The target was a death domain-containing protein from Amphimedon queenslandica.

Target sequence: MFSSSTPPSPLDSSPREDLWAEWLEPLTKWQTFGLFLPGIKQKDIDKIEEDKTGVESRKMGLWTKWTGVYPPGTWTDVISALKRLKENALAADIEERLRKGKVFEIKSETLKGGRIIGAT

Starting antibody Fv, numbered sequentially along each chain: VH: EVQLVESGGGLVKPGGSLRLSCAASGFIVKDAVMNWVRQAPGKGLEWVGRIAKADSDDPTDYAAPVKGRFTISRDDSKNTLYLQMNSLKSEDTAVYYCTTLNYNFFSFSLFNYWGQGTLVTVSS VL: QSVLTQPPSVSGAPGQRVTISCTGSSSDIAGLLRIYWYQQLPGTAPKLIIYGRKTRFSGVPDRFSASKSGPSASLAITGLQAEDEADYYCQSYDMDDDFLQVFGTGTKVTVL

The two are predicted to dock like this:
């Protein structure tokens, strides 16, 4: 039988809502960034622009849409999209945070808002 | 403990219909992307289709060989996924699995489970 | 349409290393960032063993590893054991066709 689990690579993990908001705060060109994420189409960008106002709300709309797209999105996808957008300094900052394991740090409010698996 | 249990397989004549069920426990089906995957006897795995989470605008997607003949649905009150198979052909003979592959933000890992499979035989 | 091609079979003696290739039919397999590897023991459902670039799924021993080089992905099993005898599948998505799932053709691993 297989032994106990090990933590996933940070790059293979999906962006948690609070980290997406915090780590992508400097990003303003969210439309082109979104189009570089696998599974996001122009129609999604248009709907977010129609439904939300302001860059921060629109980036969170992007997170909501993208984390529901199949297959699950990952930090690797975010880094690739930022590099295609020429946001190399931001990509490097996020890569450093991932290398240091910051994705595994959890704020207490985030834990309390989490979904309970097995409630059926 | 997460479980997926398929049922409803059996023998059916070409042109017939069959509905498979996948009863889930240990998680809420409507909050997950769910898939059907089949395996013809002695052959490899073949994706059949998927249904998006209930709060998603994404369409239900199907593999080309079954599009228009198969329909995936779920019943939230029973926490059960369904595969309605119409106009069955001999090449639809396979073990059918329900499976899920979703990210769990609290375990920082993929949520991947498979049922045991249910055999569908299409034969005259 | 994307096809993921694997060798039909590979074999090795106990303790040896075997590798299983997974090659896309198009030049875009190098852009398939989401490669998944499944083990299917005889008479059982598949189970996920590796995902992402090289992340082992819960409980998978470190003698299983994966890599990607150009248009190909590979699964390696070192220290081959009798219980590793199974069918192995890679799986990815057709990025040009609404992310439809694509399974590899499958590889039977035989332990000699």
């Amino acid at each position: 039988m297989f032994s106990s689990s090990t933590p996933p690579s940070p790059l293979d993990s999906s962006p948690r809502e609070d980290l997406w908001a915090e780590w992508l705060e400097p990003l303003t060109k969210w439309q082109t960034f979104g189009l570089f994420l696998p599974g996001i189409k122009q129609k999604d960008i248009d709907k977010i622009e129609e439904d939300k106002t302001g860059v921060e709300s629109r980036k969170m709309g992007l997170w909501t849409k993208w984390t529901g797209v199949y297959p699950p999105g990952t930090w690797t996808d975010v880094i690739s999209a930022l590099k295609r957008l020429k946001e190399n300094a931001l990509a490097a900052d996020i890569e450093e945070r991932l290398r240091k394991g910051k994705v595994f740090e959890i704020k207490s409010e985030t834990l309390k808002g989490g979904r309970i698996i097995g409630a059926t | 403990e997460v479980q997926l249990v398929e049922s409803g397989g059996g023998l059916v004549k070409p042109g017939g219909s069959l509905r498979l069920s996948c009863a889930a426990s240990g998680f809420i089906v409507k909050d997950a992307v769910m898939n059907w995957v089949r395996q013809a006897p002695g052959k490899g795995l073949e994706w059949v289709g998927r249904i998006a989470k209930a709060d998603s605008d994404d369409p239900t997607d199907y593999a080309a060989p079954v599009k228009g003949r198969f329909t995936i649905s779920r019943d939230d009150s029973k926490n059960t996924l369904y595969l309605q198979m119409n106009s069955l052909k001999s090449e639809d003979t396979a073990v059918y699995y329900c499976t899920t592959l979703n990210y769990n933000f609290f375990s920082f890992s993929l949520f991947n489970y498979w049922g045991q499979g249910t055999l569908v035989t299409v034969s005259s | 349409q994307s096809v993921l091609t694997q060798p039909p079979s590979v074999s090795g003696a106990p303790g040896q290393r075997v590798t299983i290739s997974c090659t896309g039919s198009s030049s875009d397999i190098a852009g398939l960032l989401r490669i998944y590897w499944y083990q299917q023991l005889p008479g059982t459902a598949p189970k996920l063993i590796i995902y992402g670039r090289k992340t082992r799924f819960s409980g998978v021993p470190d003698r299983f590893s994966a890599s990607k080089s150009g248009p190909s992905a590979s699964l390696a099993i070192t220290g081959l054991q009798a219980e590793d005898e199974a069918d192995y599948y890679c799986q990815s998505y057709d990025m040009d066709d609404d992310f439809l799932q694509v399974f590899g053709t499958g590889t039977k691993v035989t332990v000699l």

The structures and the effect of each edit were predicted by computation, not measured.

## Design 1: G26Y + R53W

Heavy-chain G26Y added an aromatic ring to CDR-H1, and light-chain R53W replaced a positive charge in CDR-L2 with another ring. The starting antibody, which served as the reference, could not be placed reliably on the target, so its contacts were unknown. The pair was predicted to weaken binding, although neither edit could be blamed individually.

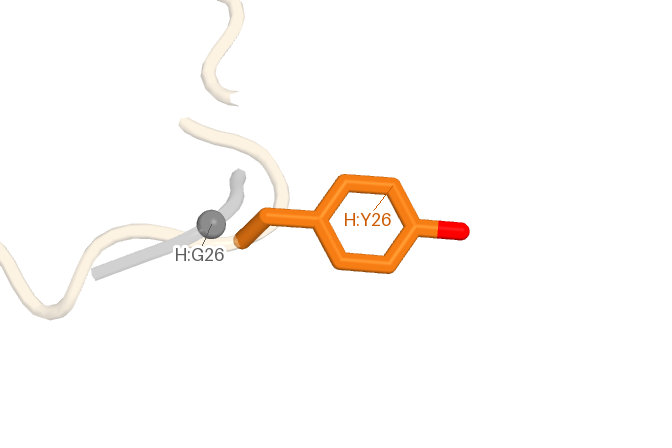
Heavy-chain G26Y, with the old binder overlaid on the new pose, shows the old residue in gray and the new in orange, while target residues, blue in close-ups, are too distant to appear. Only one of the repeated predictions is pictured each time, with dashes for its possible hydrogen bonds; some don't hold up in repeat predictions, and the text doesn't count them.

## Design 2: Y103T

Heavy-chain Y103T exchanged a CDR-H3 tyrosine for a small, branched residue, keeping a hydroxyl but removing the ring. This was expected to hurt binding. Lost aromatic surface was a possible cause, but no dependable contacts supported it.

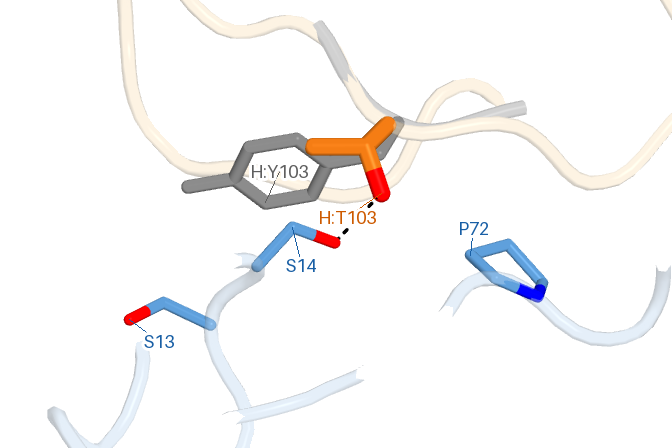
Heavy-chain Y103T is shown with target Ser13, Ser14 and Pro72.

## Design 3: Y51K

Light-chain Y51K put a flexible, positively charged lysine in place of a framework tyrosine beside CDR-L2. The edit was predicted to be damaging. Either the missing ring or the added charge could have been responsible.

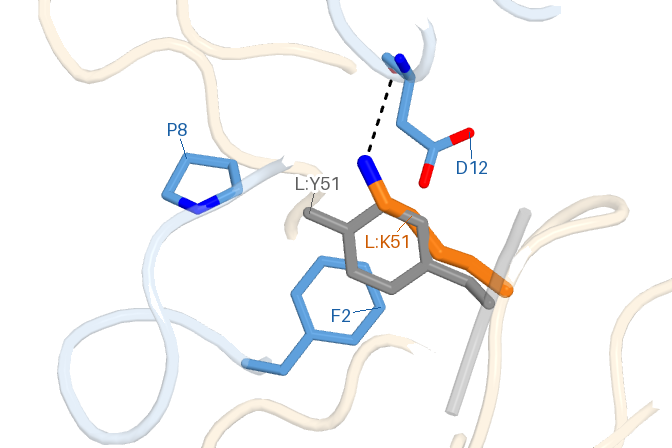
Light-chain Y51K appears with target Phe2, Pro8 and Asp12.

## Design 4: V33I

Heavy-chain V33I lengthened a branched, nonpolar CDR-H1 side chain by one carbon. Predicted binding was essentially unchanged, in keeping with the similar chemistry, and the reference kept valine.

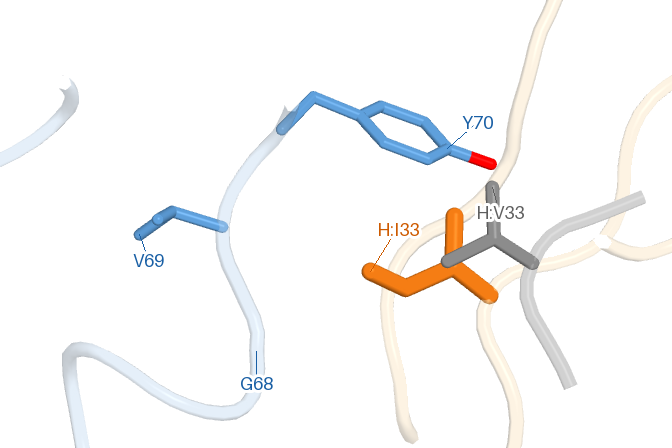
Heavy-chain V33I is drawn with target Gly68, Val69 and Tyr70.

## Design 5: F105V + G52Q

Heavy-chain F105V removed a ring from CDR-H3, while light-chain G52Q gave a CDR-L2 glycine a polar side chain. Together they were predicted to weaken binding. Reduced nonpolar surface and restricted backbone freedom were both plausible causes, but could not be separated.

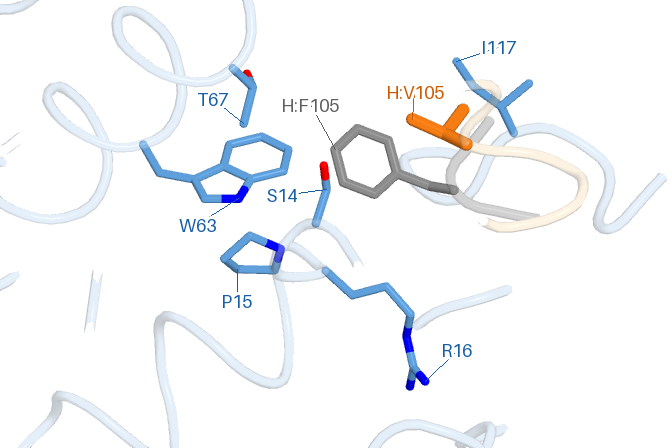
Heavy-chain F105V is shown with target Ser14, Pro15, Arg16, Trp63, Thr67 and Ile117.

## Design 6: G26D

Heavy-chain G26D introduced a negative charge into CDR-H1. It was expected to hurt binding. Both designs that replaced this glycine had fared worse, perhaps because the loop needed its flexibility, though only this one isolated the position.

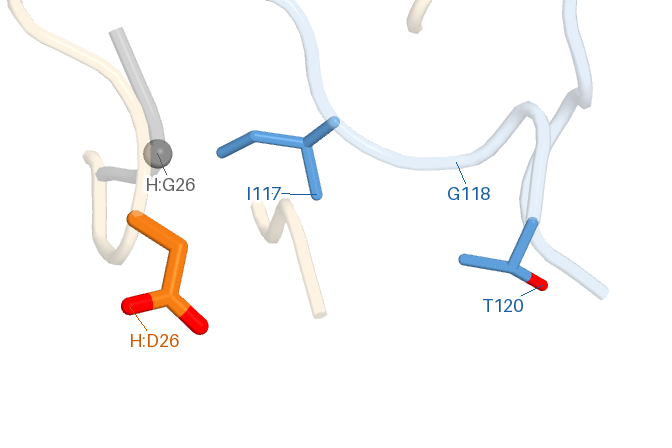
Heavy-chain G26D appears with target Ile117, Gly118 and Thr120.

## Design 7: L33V

Light-chain L33V shortened a CDR-L1 side chain while keeping it nonpolar. The edit was predicted to be tolerated, suggesting that exact length mattered little, but it brought no gain and was not kept.

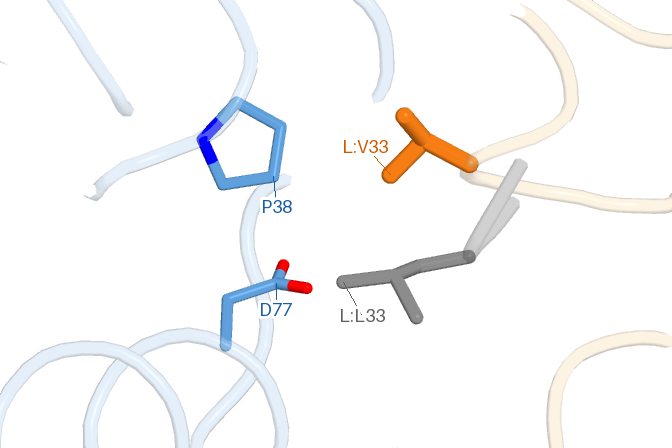
Light-chain L33V is shown with target Pro38 and Asp77, the old binder overlaid on the new pose.

## Design 8: L33R

Light-chain L33R replaced the same leucine with a long, positively charged arginine. Binding was predicted to weaken. Since valine had been tolerated, the position may have preferred nonpolar side chains, although no reliable contacts showed why.

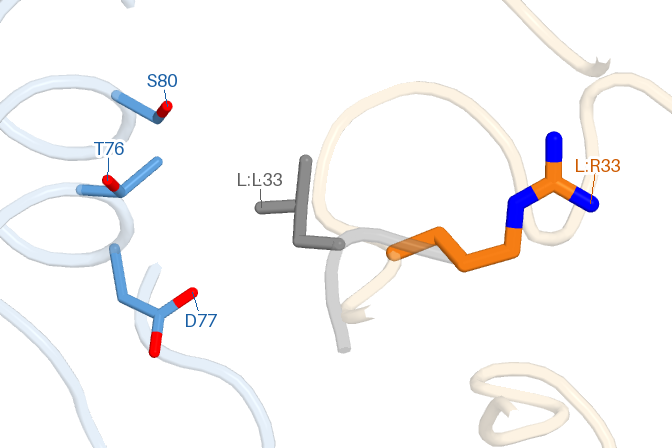
Light-chain L33R is drawn with target Thr76, Asp77 and Ser80.

## Design 9: Y36R + F99Y

Light-chain Y36R + F99Y traded a CDR-L1 ring for a positive charge and added a hydroxyl to a CDR-L3 ring. The combination was predicted to be damaging. The arginine was the larger chemical change, but its share of the effect was unknown.

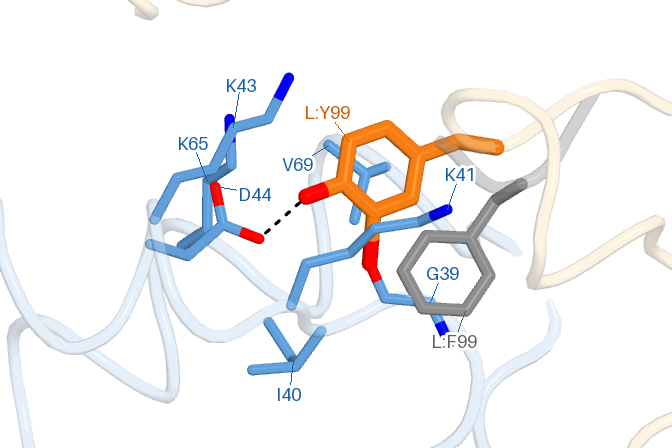
Light-chain F99Y appears with target residues including Gly39, Lys41, Asp44 and Lys65, the old binder overlaid on the new pose.

## Design 10: D31S + R53N

Heavy-chain D31S in CDR-H1 and light-chain R53N in CDR-L2 each replaced a charged residue with a neutral, polar one. They were expected to hurt binding, for reasons the uncertain placement left unexplained.

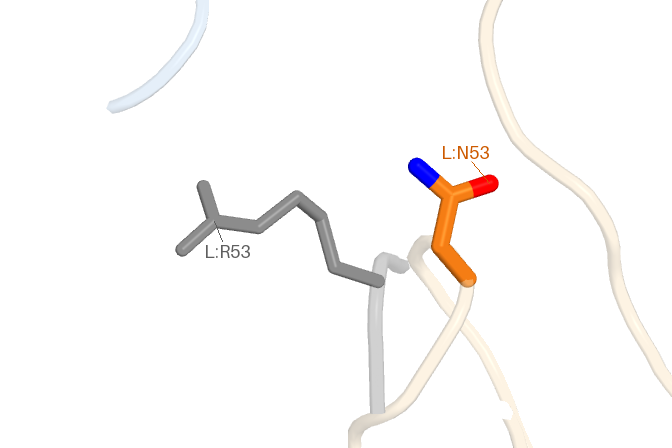
Light-chain R53N is shown with the old binder overlaid on the new pose and no target residue near enough to draw.

## Design 11: Y103D

Heavy-chain Y103D replaced the CDR-H3 tyrosine with a short, acidic side chain. The edit was predicted to weaken binding. Neutral threonine had done likewise, which pointed to loss of the ring more than to charge alone.

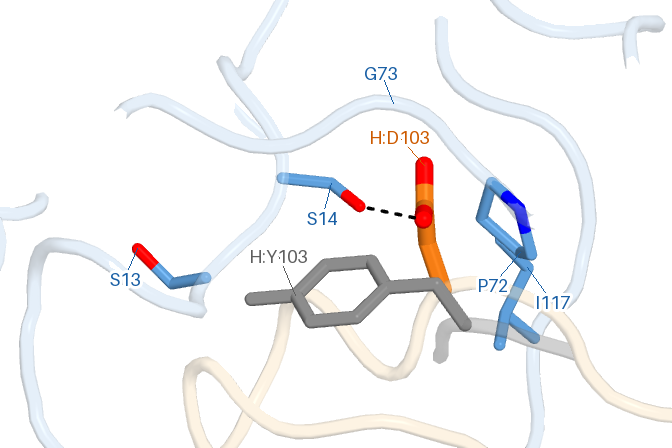
Heavy-chain Y103D is drawn with target Ser13, Ser14, Pro72, Gly73 and Ile117.

## Design 12: Y103W

Heavy-chain Y103W exchanged the same tyrosine, whose partners were still unknown, for the fused rings of tryptophan. This was predicted to strengthen binding greatly, and the design became the reference.

The antibody now had a credible position on the target, with heavy-chain Trp103 lying against target Pro8, Ser13, Ser14 and Pro72. Proline rings and exposed backbone suit a flat aromatic face. The broad indole probably bridged these two target segments better than tyrosine could, whereas threonine and aspartate offered still less surface.

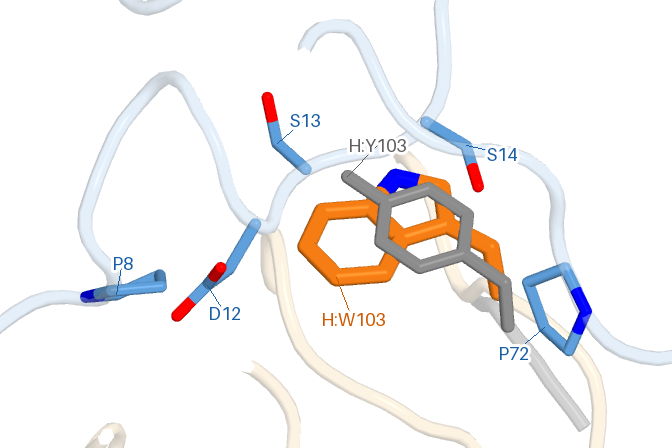
Heavy-chain Y103W is shown with target Pro8, Asp12, Ser13, Ser14 and Pro72.

## Design 13: F108N + T55S

Heavy-chain F108N and light-chain T55S were added to the new reference. In CDR-H3, Phe108 had rested against target Pro8, Val103 and Phe104. In CDR-L2, Thr55 had touched target Pro8 and hydrogen-bonded to Asp12. The pair was predicted to be highly advantageous, and both edits joined Y103W in the reference.

Heavy-chain Asn108 formed a hydrogen bond to the backbone of target Val103. Light-chain Ser55 sat against target Pro8 and Asp12, hydrogen-bonding to the Ser9 backbone and, through both side chain and backbone, to Asp12. The antibody also shifted. Heavy-chain Val33 and Asn35 engaged target Tyr70 by packing and a hydrogen bond, respectively, and heavy-chain Asp57 formed a salt bridge with target Lys65. In exchange, heavy-chain Trp103 left target Pro8, heavy-chain Leu110 left Pro72, and light-chain Phe99 left Tyr70.

The smaller polar residues may have let the antibody settle into better hydrogen-bonding geometry, but neither edit could be credited alone.

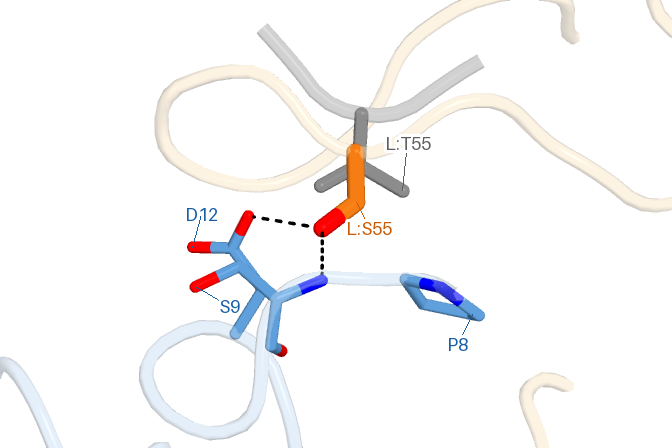
Light-chain T55S appears with target Pro8, Ser9 and Asp12.

## Design 14: Y51L

Light-chain Y51L substituted leucine for the framework tyrosine, which lay against target Asp12. It was predicted to be severely damaging.

Leucine still touched Asp12, but the antibody moved. Heavy-chain Lys53 lost its hydrogen bond to the backbone of target Thr67, and light-chain Arg34 and Tyr36 lost their packing against target Pro38 and Pro71, respectively. Lysine had also been unfavorable here, so the tyrosine probably helped orient the surrounding loops. Preserving a local contact did not preserve the wider interface.

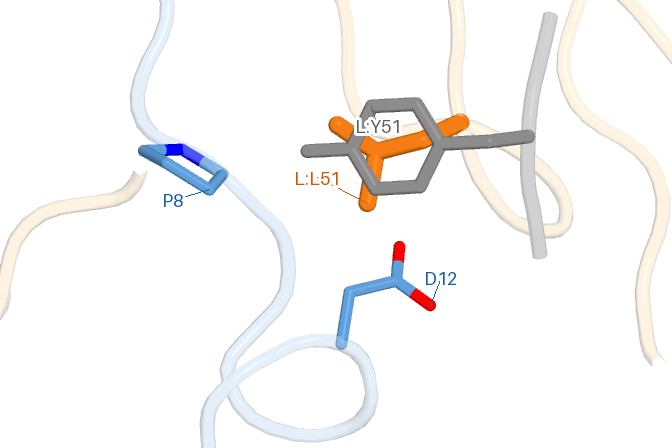
Light-chain Y51L is drawn with target Pro8 and Asp12.

## Design 15: L101I + Q101I

Heavy-chain L101I in CDR-H3 and light-chain Q101I in CDR-L3 altered two residues that both touched target Tyr70. The pair was expected to hurt binding and was not kept.

Heavy-chain Ile101 met target Pro72 instead, and light-chain Ile101 found no consistent partner. As the antibody shifted, heavy-chain Phe106 and Phe111 reached target Ile116 and Gly118, while light-chain Arg56 lost its hydrogen bond to target Thr6. Isoleucine branches close to the backbone and may have fitted poorly around Tyr70 at either or both positions.

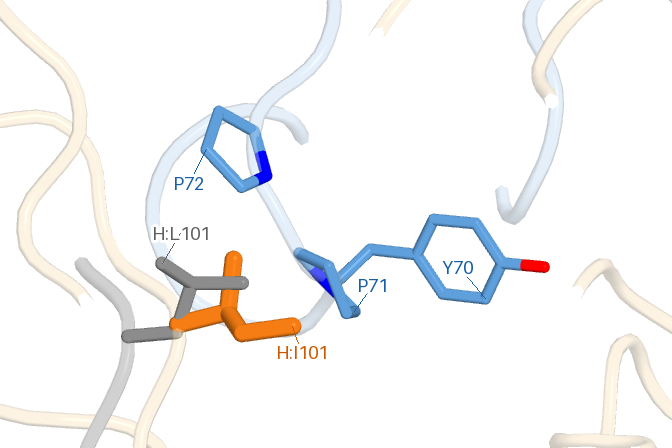
Heavy-chain L101I is shown with target Tyr70, Pro71 and Pro72.

## Design 16: N102G

Heavy-chain N102G removed the side chain of a CDR-H3 residue that only grazed target Pro72. The edit was predicted to be tolerated without benefit, leaving the reference unchanged. Glycine kept that marginal contact, although light-chain Arg34 no longer lay against target Pro38. The amide apparently contributed little.

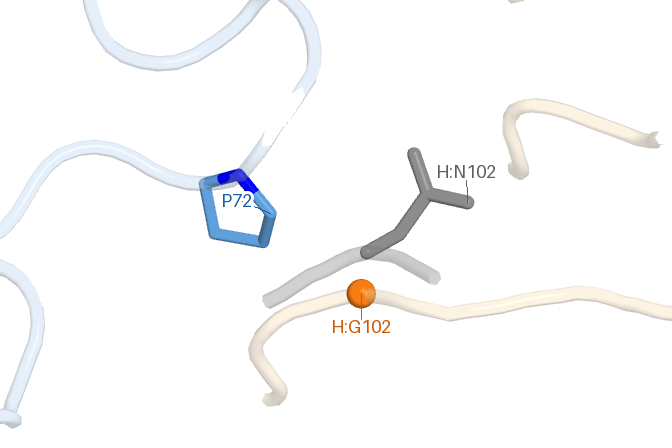
Heavy-chain N102G appears with target Pro72.

## Design 17: F105Y + F106S

Heavy-chain F105Y + F106S changed adjacent CDR-H3 rings. Phe105 had nestled among target Ser14, Pro15, Arg16, Trp63 and Thr67, whereas Phe106 had merely brushed Lys107. The pair was expected neither to help nor to hurt binding, and was not carried forward.

Tyr105 retained target Ser14, Trp63 and Thr67 but exchanged Pro15 and Arg16 for Arg115. Ser106 touched target Ile116, and heavy-chain Asp57 gained a salt bridge to target Lys43. Keeping a ring at position 105 probably preserved the main packing, while the other gains and losses may have balanced.

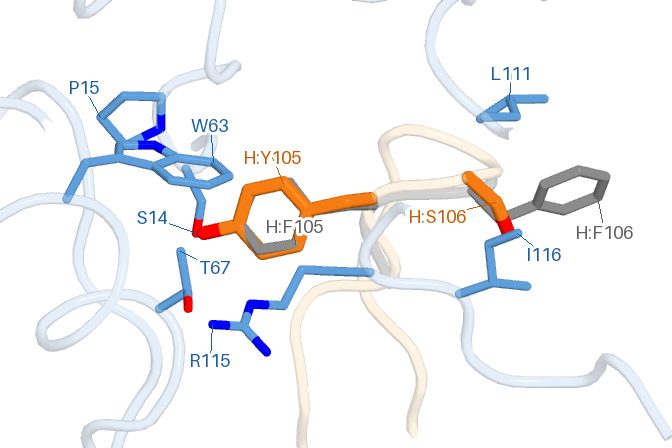
Heavy-chain F105Y + F106S is shown with target Ser14, Pro15, Trp63, Thr67, Leu111, Arg115 and Ile116.

## The resulting antibody

Design 13, carrying heavy-chain Y103W + F108N and light-chain T55S, was the best overall. It was predicted to bind far better than the starting antibody, although confidence in its modelled interface was only moderate.

Final sequence: VH: EVQLVESGGGLVKPGGSLRLSCAASGFIVKDAVMNWVRQAPGKGLEWVGRIAKADSDDPTDYAAPVKGRFTISRDDSKNTLYLQMNSLKSEDTAVYYCTTLNWNFFSNSLFNYWGQGTLVTVSS VL: QSVLTQPPSVSGAPGQRVTISCTGSSSDIAGLLRIYWYQQLPGTAPKLIIYGRKSRFSGVPDRFSASKSGPSASLAITGLQAEDEADYYCQSYDMDDDFLQVFGTGTKVTVL

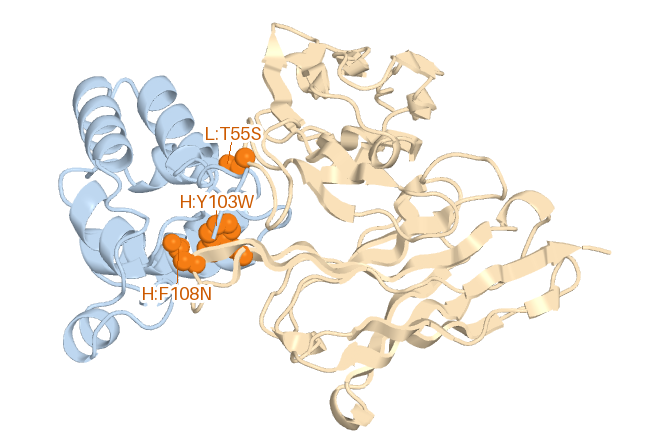
The whole final complex shows the target in pale blue, the antibody in pale orange and the side chains that differ from the start as orange spheres.

The predictions favored aromatic packing from CDR-H3: tryptophan at heavy-chain 103 against target Ser13 and Ser14, and probably a ring at heavy-chain 105 beside target Trp63 and Thr67. They also favored, as a pair, small hydrogen-bonding residues at heavy-chain 108 and light-chain 55, facing the backbone of target Val103 and the Ser9 to Asp12 segment, respectively. Light-chain Tyr51, against target Asp12, appeared to support the whole arrangement.

In the model, target Tyr70 was surrounded by heavy-chain Val33, Asn35, Arg50 and Leu101 and light-chain Tyr93 and Gln101. Salt bridges joined heavy-chain Asp57 and Asp58 to target Lys65, despite the nearby like charge of target Asp44, and light-chain Arg34 and Asp98 to target Asp77 and Lys41, respectively. No edit tested these charge pairs directly.

The predictions argued against small polar residues at heavy-chain 103, aspartate at heavy-chain 26, arginine at light-chain 33, and isoleucine at position 101 of both chains together. Above all, they argued against replacing light-chain Tyr51.